The starting design is an 85-residue helical minibinder against SixA, a phosphohistidine phosphatase from Actinomycetota. Every structure and outcome here is predicted, and none has been measured.

Target sequence: MQLYLVRHAEATPGDPDELRPLSDEGREQARELGERLRADGVAPDVVLTSPLLRARETGEALARATGARYEADARLAPGATVETVKEAVSGRGERVVVVGHQPDCGRIAATLGGGEEPRFPAAGMVVLQL

Starting design: SKELEKRINKYIKFFEKLLSHKDPEVRELARNILYAARMKDLERKLKHYINVVKEMLKYVDGEDKKAAEIALKDFQEALKILQAQ

Computed backbone of the complex, before any changes:
């Protein structure tokens, strides 16, 4: 299966942390990424997100652009690993988008890719094979 | 384990201070650590702290870098002690 691993877009400051929404710039970042996926003909079977609001809003924008459903999964919260991602995506199709956090995304990508840890800017994405 | 938890918790004030750091990447990483402080599994928490501080070291300088390096060494040592039990 193909894993589309995404770091959430830029969020506003705020309290409590789990309710920080995307900033205006973050919403534009997420919209642009979603448009890229649609233009490239990517049709995910599902978009899974960390339960934190900034990840959910990022995932919603990607789901909207590609026609996929989106849902939160607690296993994708900060501290996610290759193992927790594999559990979350199990049985969810051949193309799954996962929206998570740094430094989790960079470390997951390095482990699955077998190489150096990539840079992961806000709304950055790496495609990996599971 | 109570002693190891006390050892790592002394750095919480440092990470709280970083919530006001000039670099948005540092602020996000500080929030990540403070969110992870809620984890009950000490080994998982320590591994995550180490990962976050390693990433943080790419962005901090000066006194913040020195403090982060000290924290990283302490977290790595605490993890070794925990895993030897």
């Amino acid at each position: 299966m193909q894993l589309y691993l995404v770091r959430h877009a830029e969020a506003t400051p705020g309290d409590p942390d789990e309710l920080r929404p995307l900033s205006d710039e973050g919403r534009e970042q997420a919209r642009e990424l979603g448009e890229r996926l649609r233009a490239d003909g990517v049709a995910p079977d599902v978009v899974l997100t960390s339960p934190l609001l900034r990840a959910r809003e990022t995932g919603e924008a990607l789901a909207r652009a590609t026609g996929a459903r989106y849902e939160a999964d607690a296993r994708l919260a900060p501290g996610a690993t290759v193992e927790t991602v594999k559990e979350a995506v199990s049985g969810r199709g051949e193309r799954v988008v996962v929206v998570g956090h740094q430094p989790d995304c960079g470390r997951i990508a390095a482990t699955l890719g077998g190489g150096e840890e990539p840079r992961f800017p806000a709304a950055g994405m790496v495609v990996l094979q599971l | 384990s109570k002693e190891l938890e006390k050892r790592i918790n002394k750095y919480i004030k440092f990470f709280e201070k970083l919530l006001s750091h000039k670099d948005p990447e540092v602020r996000e990483l500080a929030r990540n650590i403070l969110y992870a402080a809620r984890m009950k599994d000490l080994e998982r928490k320590l591994k995550h702290y180490i990962n976050v501080v390693k990433e943080m070291l790419k962005y901090v300088d000066g006194e913040d870098k020195k403090a982060a390096e000290i924290a990283l060494k302490d977290f790595q040592e605490a993890l070794k002690i925990l895993q030897a039990q």

The binder sits on its second and third helices. From helix 2, Glu25, Glu28 and Arg38 form salt bridges, while Arg31, Asn32 and Tyr35 meet target loops. Helix 3 lies against target Gly79, Pro103 and Arg107. Each trial edits the reference, the best design so far, which changes only when a trial improves on it.

## Trial 1: E28H

Binder Glu28 forms salt bridges with target Arg20 and Arg54. With histidine, predicted binding is far weaker. No reliable pose emerges, probably because a mostly neutral ring cannot balance two arginines.

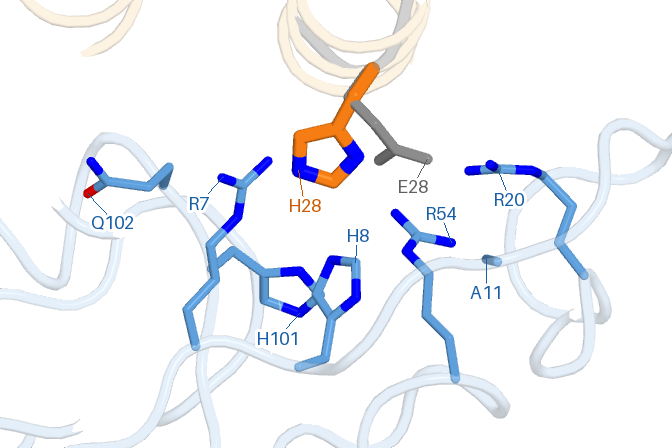
E28H overlaid on the reference pose, with the old side chain gray, the new orange, and target residues including Arg20 and Arg54 blue. The close-ups each come from a single predicted structure, whose polar contacts are dashed; the description keeps to bonds found in a majority of the models.

## Trial 2: N32Y

Binder Asn32 hydrogen-bonds to the backbone of target Gln102. Tyrosine makes the modelled interaction much weaker. The binder's placement becomes uncertain; the ring may be too large for this close approach.

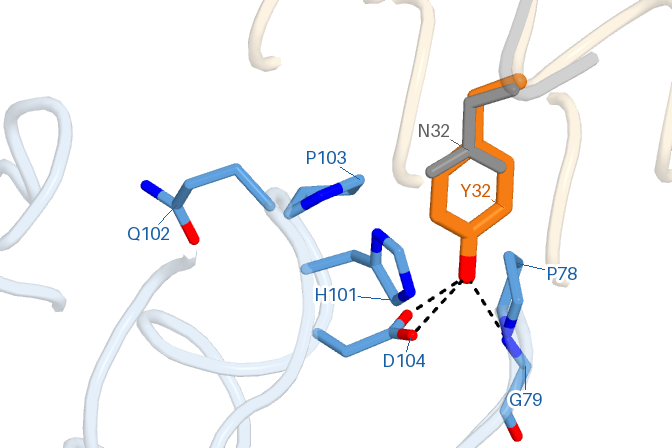
N32Y near target Pro78, Gln102 and Pro103.

## Trial 3: Y35K and R38K

Binder Tyr35 rests on target Leu52 and Pro78, and binder Arg38 pairs with target Glu18. Two lysines leave predicted binding far weaker, with no dependable pose. Lost aromatic packing is a plausible cause, but neither edit is tested alone.

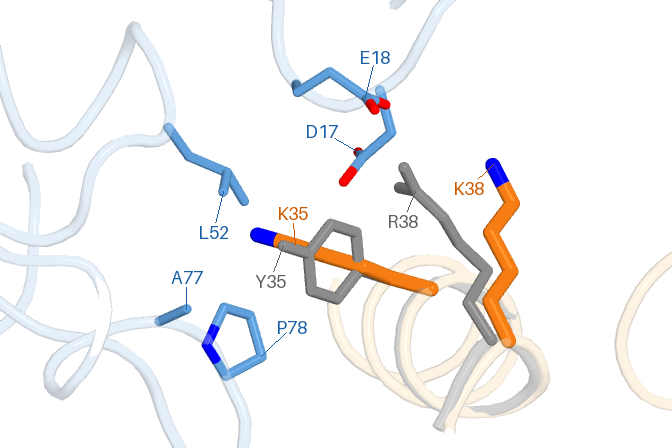
Y35K and R38K overlaid on the reference pose, near target Glu18, Leu52 and Pro78.

## Trial 4: E25K

Lysine reverses the charge of binder Glu25, which pairs with target Arg7. The modelled interaction gets much weaker. The pose is unresolved, consistent with attraction turning into repulsion.

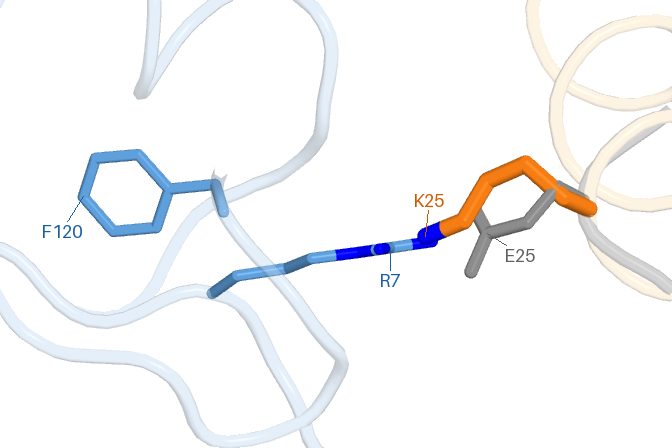
E25K overlaid on the reference pose, near target Arg7 and Phe120.

## Trial 5: E25Q

Glutamine keeps the shape of binder Glu25 but removes the charge facing target Arg7. Predicted binding is far weaker. No convincing pose remains, suggesting that hydrogen bonding cannot replace the salt bridge.

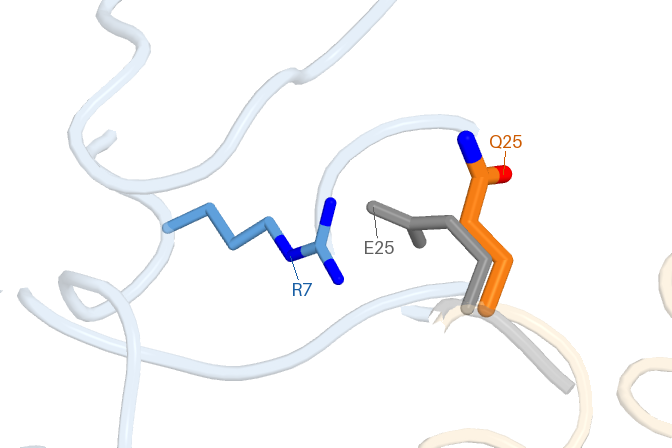
E25Q beside target Arg7.

## Trial 6: E28Q

This edit neutralizes binder Glu28, the partner of target Arg20 and Arg54. The result is a much weaker modelled interaction with an uncertain pose. As with histidine, the missing negative charge is the likely cause.

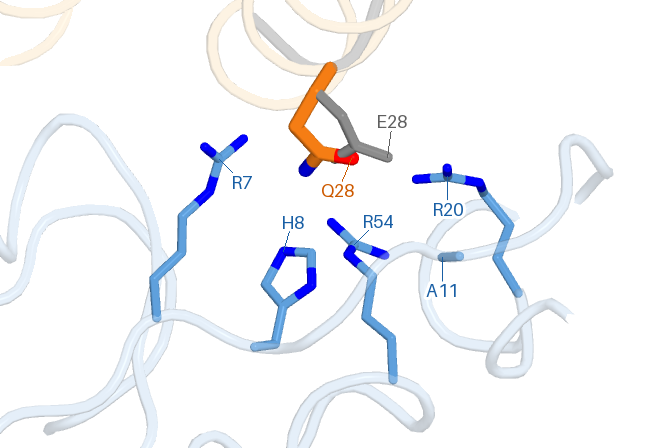
E28Q overlaid on the reference pose, near target Arg20 and Arg54.

## Trial 7: R31Y

Binder Arg31 lies against target Asp17 and Arg20, close to the latter's positive charge. Tyrosine makes predicted binding far stronger, and R31Y is carried forward. The ring keeps both contacts and hydrogen-bonds to the backbone of target Gly14, while binder Leu29 gains contact with target Pro103. Keeping the packing without the repulsion probably explains the gain.

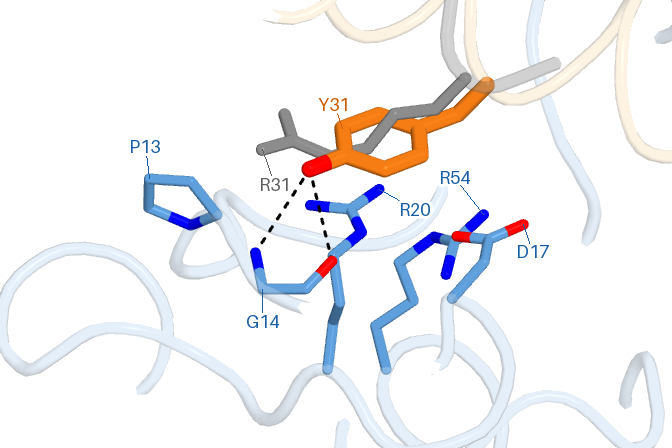
R31Y among target Gly14, Asp17 and Arg20.

## Trial 8: E25G

Glycine removes the binder side chain that pairs with target Arg7. The modelled interaction gets far weaker, and the binder has no clear placement. Glycine may loosen the helix, but lost charge is common to all three replacements of Glu25.

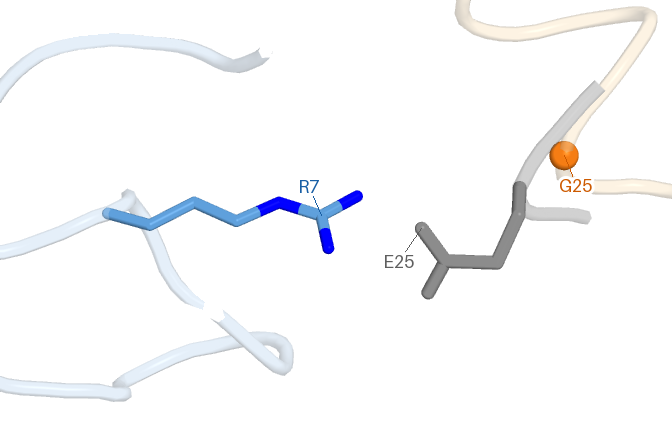
E25G beside target Arg7.

## Trial 9: E28Y and E55S

Binder Glu28 bridges target Arg20 and Arg54; binder Glu55 touches target Pro103 near target Glu117. Replacing both leaves predicted binding much weaker, without a reliable pose. Earlier trials make the loss of Glu28 a suspect, though the two effects are not separated.

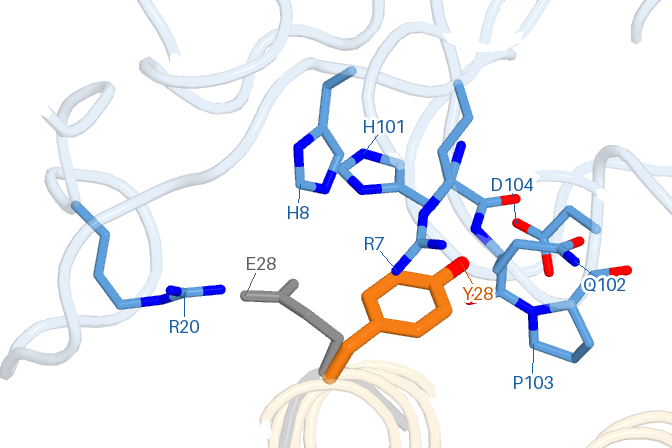
E28Y overlaid on the reference pose, near target Arg7, His8 and Arg20.

## Trial 10: R44Y

Binder Arg44 only grazes target Gly79 and Thr84. With tyrosine, the modelled interaction gets weaker. Tyr44 hydrogen-bonds to the backbone of target Pro78 and other contacts appear, but binder Leu29 and Tyr35 lose target Pro103 and Ala77, respectively. This mixed exchange does not clearly explain the result.

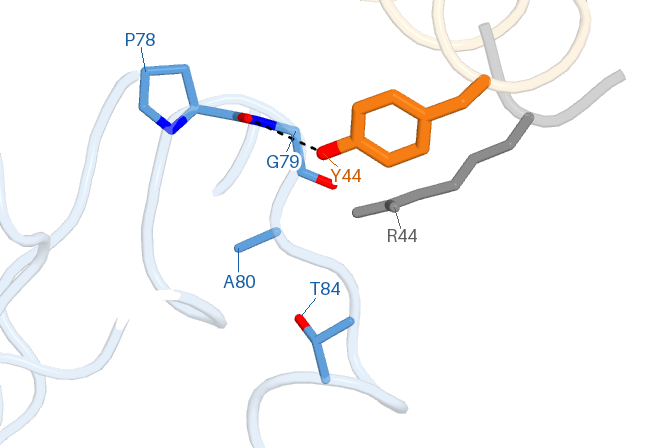
R44Y near target Pro78, Gly79 and Thr84.

## Trial 11: E28G and Y31P

Binder Glu28 pairs with target Arg20 and Arg54, while binder Tyr31 meets target Gly14, Asp17 and Arg20. After both edits, predicted binding is far weaker and the pose is undetermined. Besides removing these side chains, glycine and proline could each destabilize helix 2.

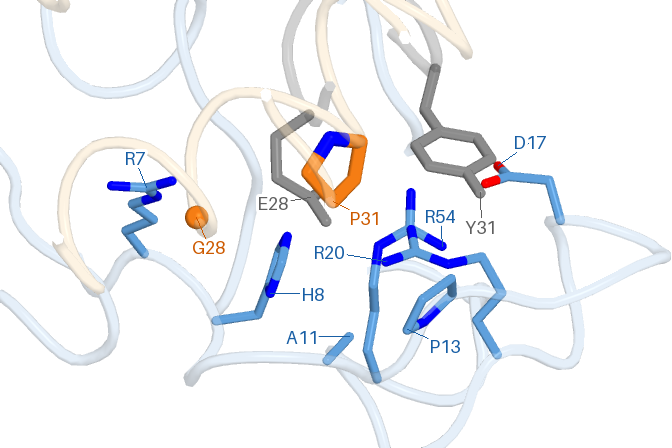
E28G and Y31P near target Asp17, Arg20 and Arg54.

## Trial 12: Y31W and E55R

Binder Tyr31 hydrogen-bonds to target Gly14, and binder Glu55 rests on target Pro103. Tryptophan and arginine together make the modelled interaction much weaker. No trustworthy pose results; the larger ring may crowd the target loop, but either edit could be responsible.

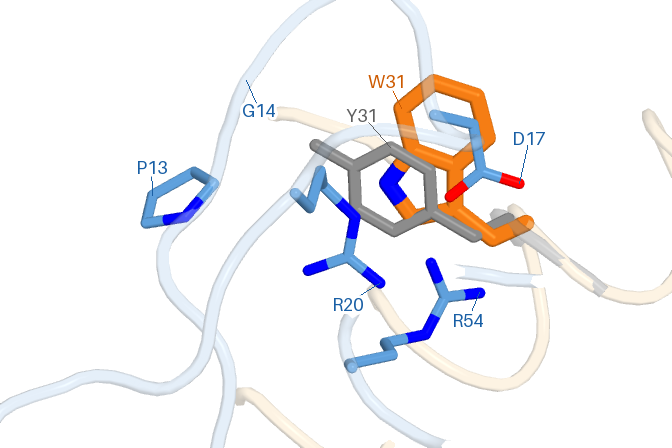
Y31W overlaid on the reference pose, near target Gly14, Asp17 and Arg20.

## Trial 13: I33F and N51D

Binder Ile33 has no consistent target contact, while binder Asn51 lies against target Arg107. Predicted binding is stronger, and both edits join the reference. Asp51 adds a salt bridge to that arginine, and Phe33 makes no lasting target contact. Binder Glu28 gains packing and a hydrogen bond with target His8, while binder Leu29 leaves target Pro103. The new charge pair is a plausible reason, though Phe33 could contribute through the binder's fold.

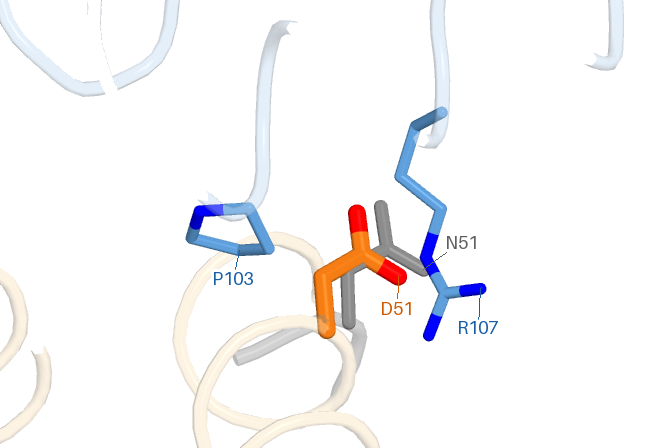
N51D beside target Pro103 and Arg107.

## Trial 14: L29N

Binder Leu29 leans on target Gln102. The modelled interaction gets weaker with asparagine. That contact disappears and binder Tyr35 loses target Ala77, although binder Lys58 gains a salt bridge to target Glu117. Leucine's nonpolar bulk probably helps seat helix 2.

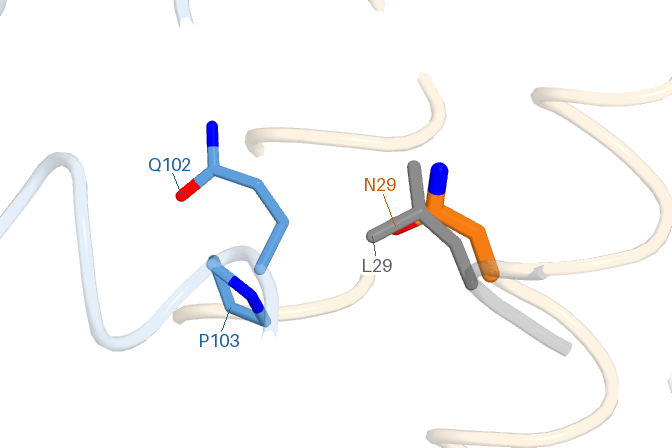
L29N near target Gln102 and Pro103.

## Trial 15: Y31R

Binder Tyr31, which touches target Gly14, Asp17 and Arg20, reverts to arginine. Predicted binding becomes far weaker. Arginine keeps those contacts and even forms a salt bridge with target Asp17, but returns positive charge beside target Arg20; binder Glu28 also loses its packing against target His8. Since the backbone hydrogen bond survives, tyrosine's advantage probably lies in its neutral ring.

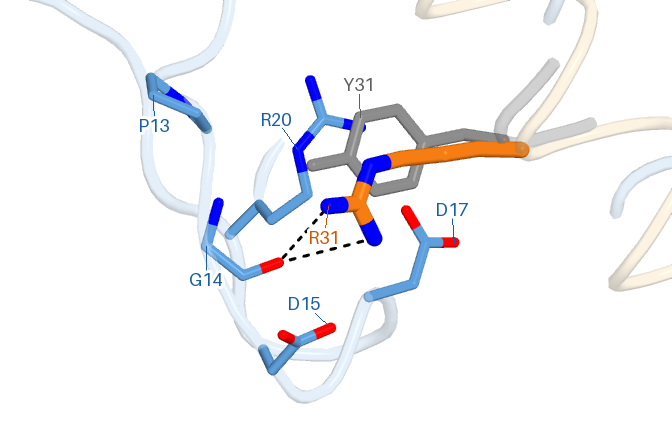
Y31R among target Gly14, Asp17 and Arg20.

## Trial 16: E55T

Binder Glu55 touches target Pro103 near the like charge of target Glu117. Threonine leaves predicted binding essentially unchanged, so the reference keeps glutamate. Thr55 retains the proline contact, joined by binder Leu29 and Asn32, while binder Glu28 loses target His8. That loss may offset any relief from repulsion.

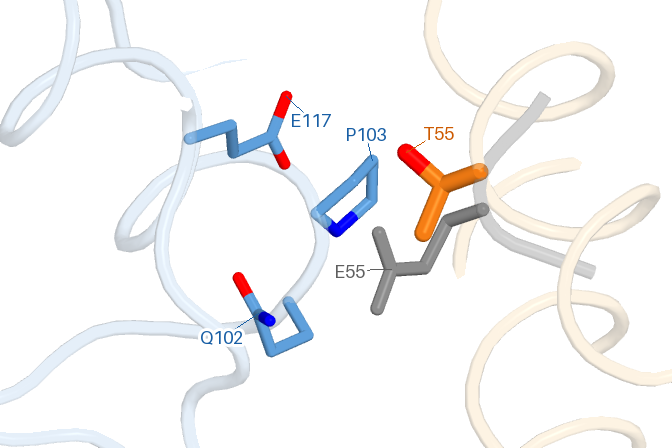
E55T near target Pro103 and Glu117.

## Trial 17: H48I

Binder His48 sits against target Gly79. Isoleucine gives a weaker modelled interaction. It still touches the glycine, and binder Asn32 gains contacts with target Arg54 and Pro78, so the contacts do not explain the decline. A branched side chain may fit here less well than a flat ring.

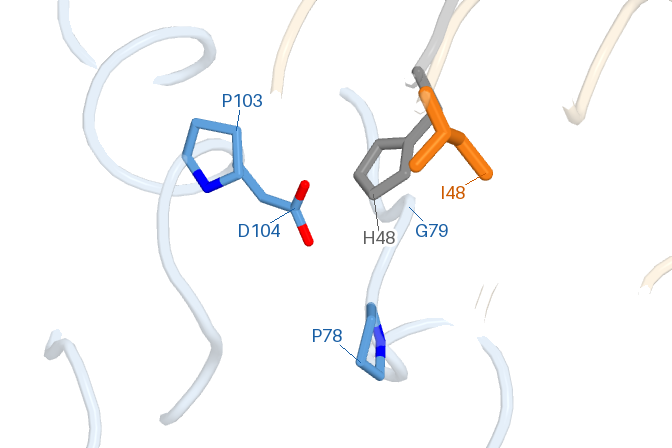
H48I near target Pro78, Gly79 and Pro103.

## Trial 18: H48F

Phenylalanine replaces binder His48 against target Gly79. Predicted binding is stronger, and H48F enters the reference. The ring spans target Pro78, Gly79 and Pro103. Binder Asn32 gains the same contacts as with isoleucine, so the benefit more likely comes from a broad nonpolar face reaching both prolines.

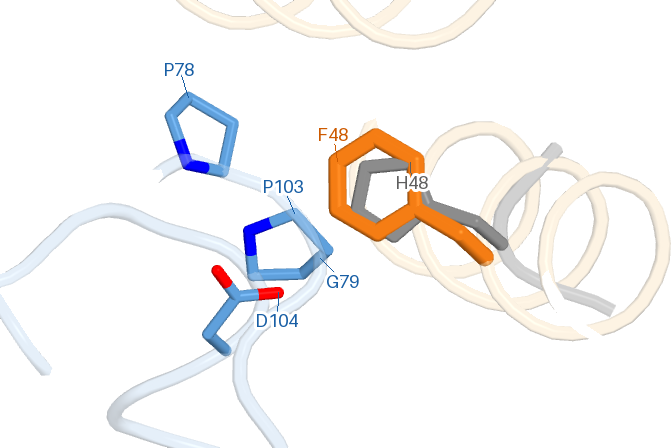
H48F near target Pro78, Gly79 and Pro103.

## Trial 19: F48W and K58Y

Binder Phe48 covers target Pro78, Gly79 and Pro103, while binder Lys58 just brushes target Glu117. With both replaced, the modelled interaction gets far weaker. Trp48 additionally reaches target Asp104 and Tyr58 meets target Arg119, but binder Leu29, Asn32 and Tyr35 each lose packing. The added bulk may shift helix 2, though neither edit can be singled out.

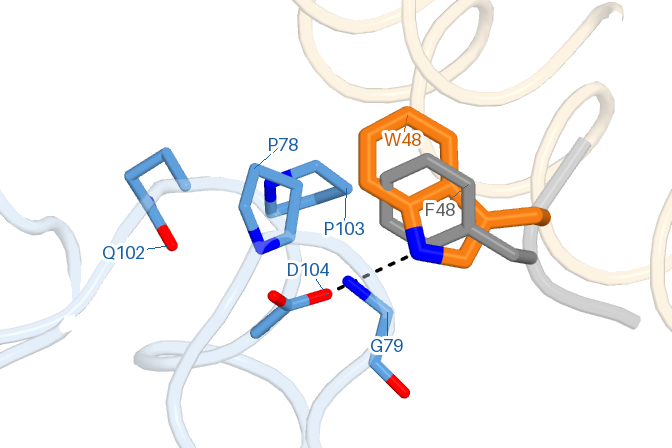
F48W near target Pro78, Pro103 and Asp104.

## The resulting design

The best design carries R31Y, I33F, H48F and N51D, and its predicted binding is far stronger than at the start, with a confidently modelled interface.

Final sequence: SKELEKRINKYIKFFEKLLSHKDPEVRELAYNFLYAARMKDLERKLKFYIDVVKEMLKYVDGEDKKAAEIALKDFQEALKILQAQ

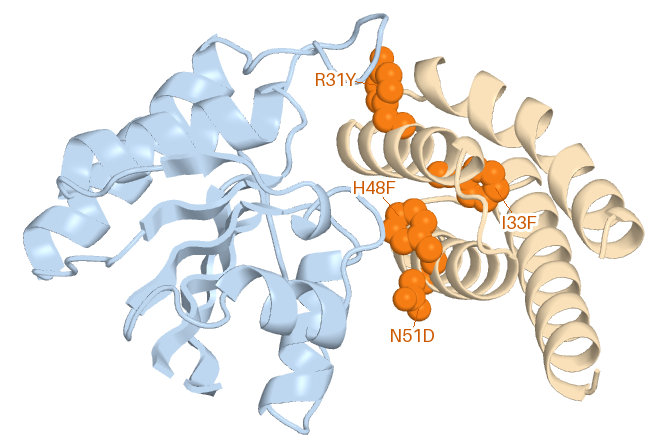
The whole final complex, with the target pale blue, the binder pale orange and the side chains changed from the start as orange spheres.

The predictions favor acidic binder residues facing the target's arginines: Glu25 at target Arg7, Glu28 at target Arg20 and Arg54, and, less certainly, Asp51 at target Arg107, tested only alongside Phe33. They also favor neutral rings on the binder, with Tyr31 against target Asp17 and Arg20, and Phe48 across target Pro78, Gly79 and Pro103. Nonpolar Leu29 and compact, polar Asn32 are worth keeping in the binder, as are Tyr35 and Arg38, which were changed only together. Binder position 55 tolerates threonine.

The same predictions argue against removing the binder's negative charge at 25 or 28, or placing arginine at 31, tyrosine at 32 or 44, or isoleucine at 48. Tryptophan at 31 or 48 and proline in helix 2 also look risky, on the evidence of paired edits alone.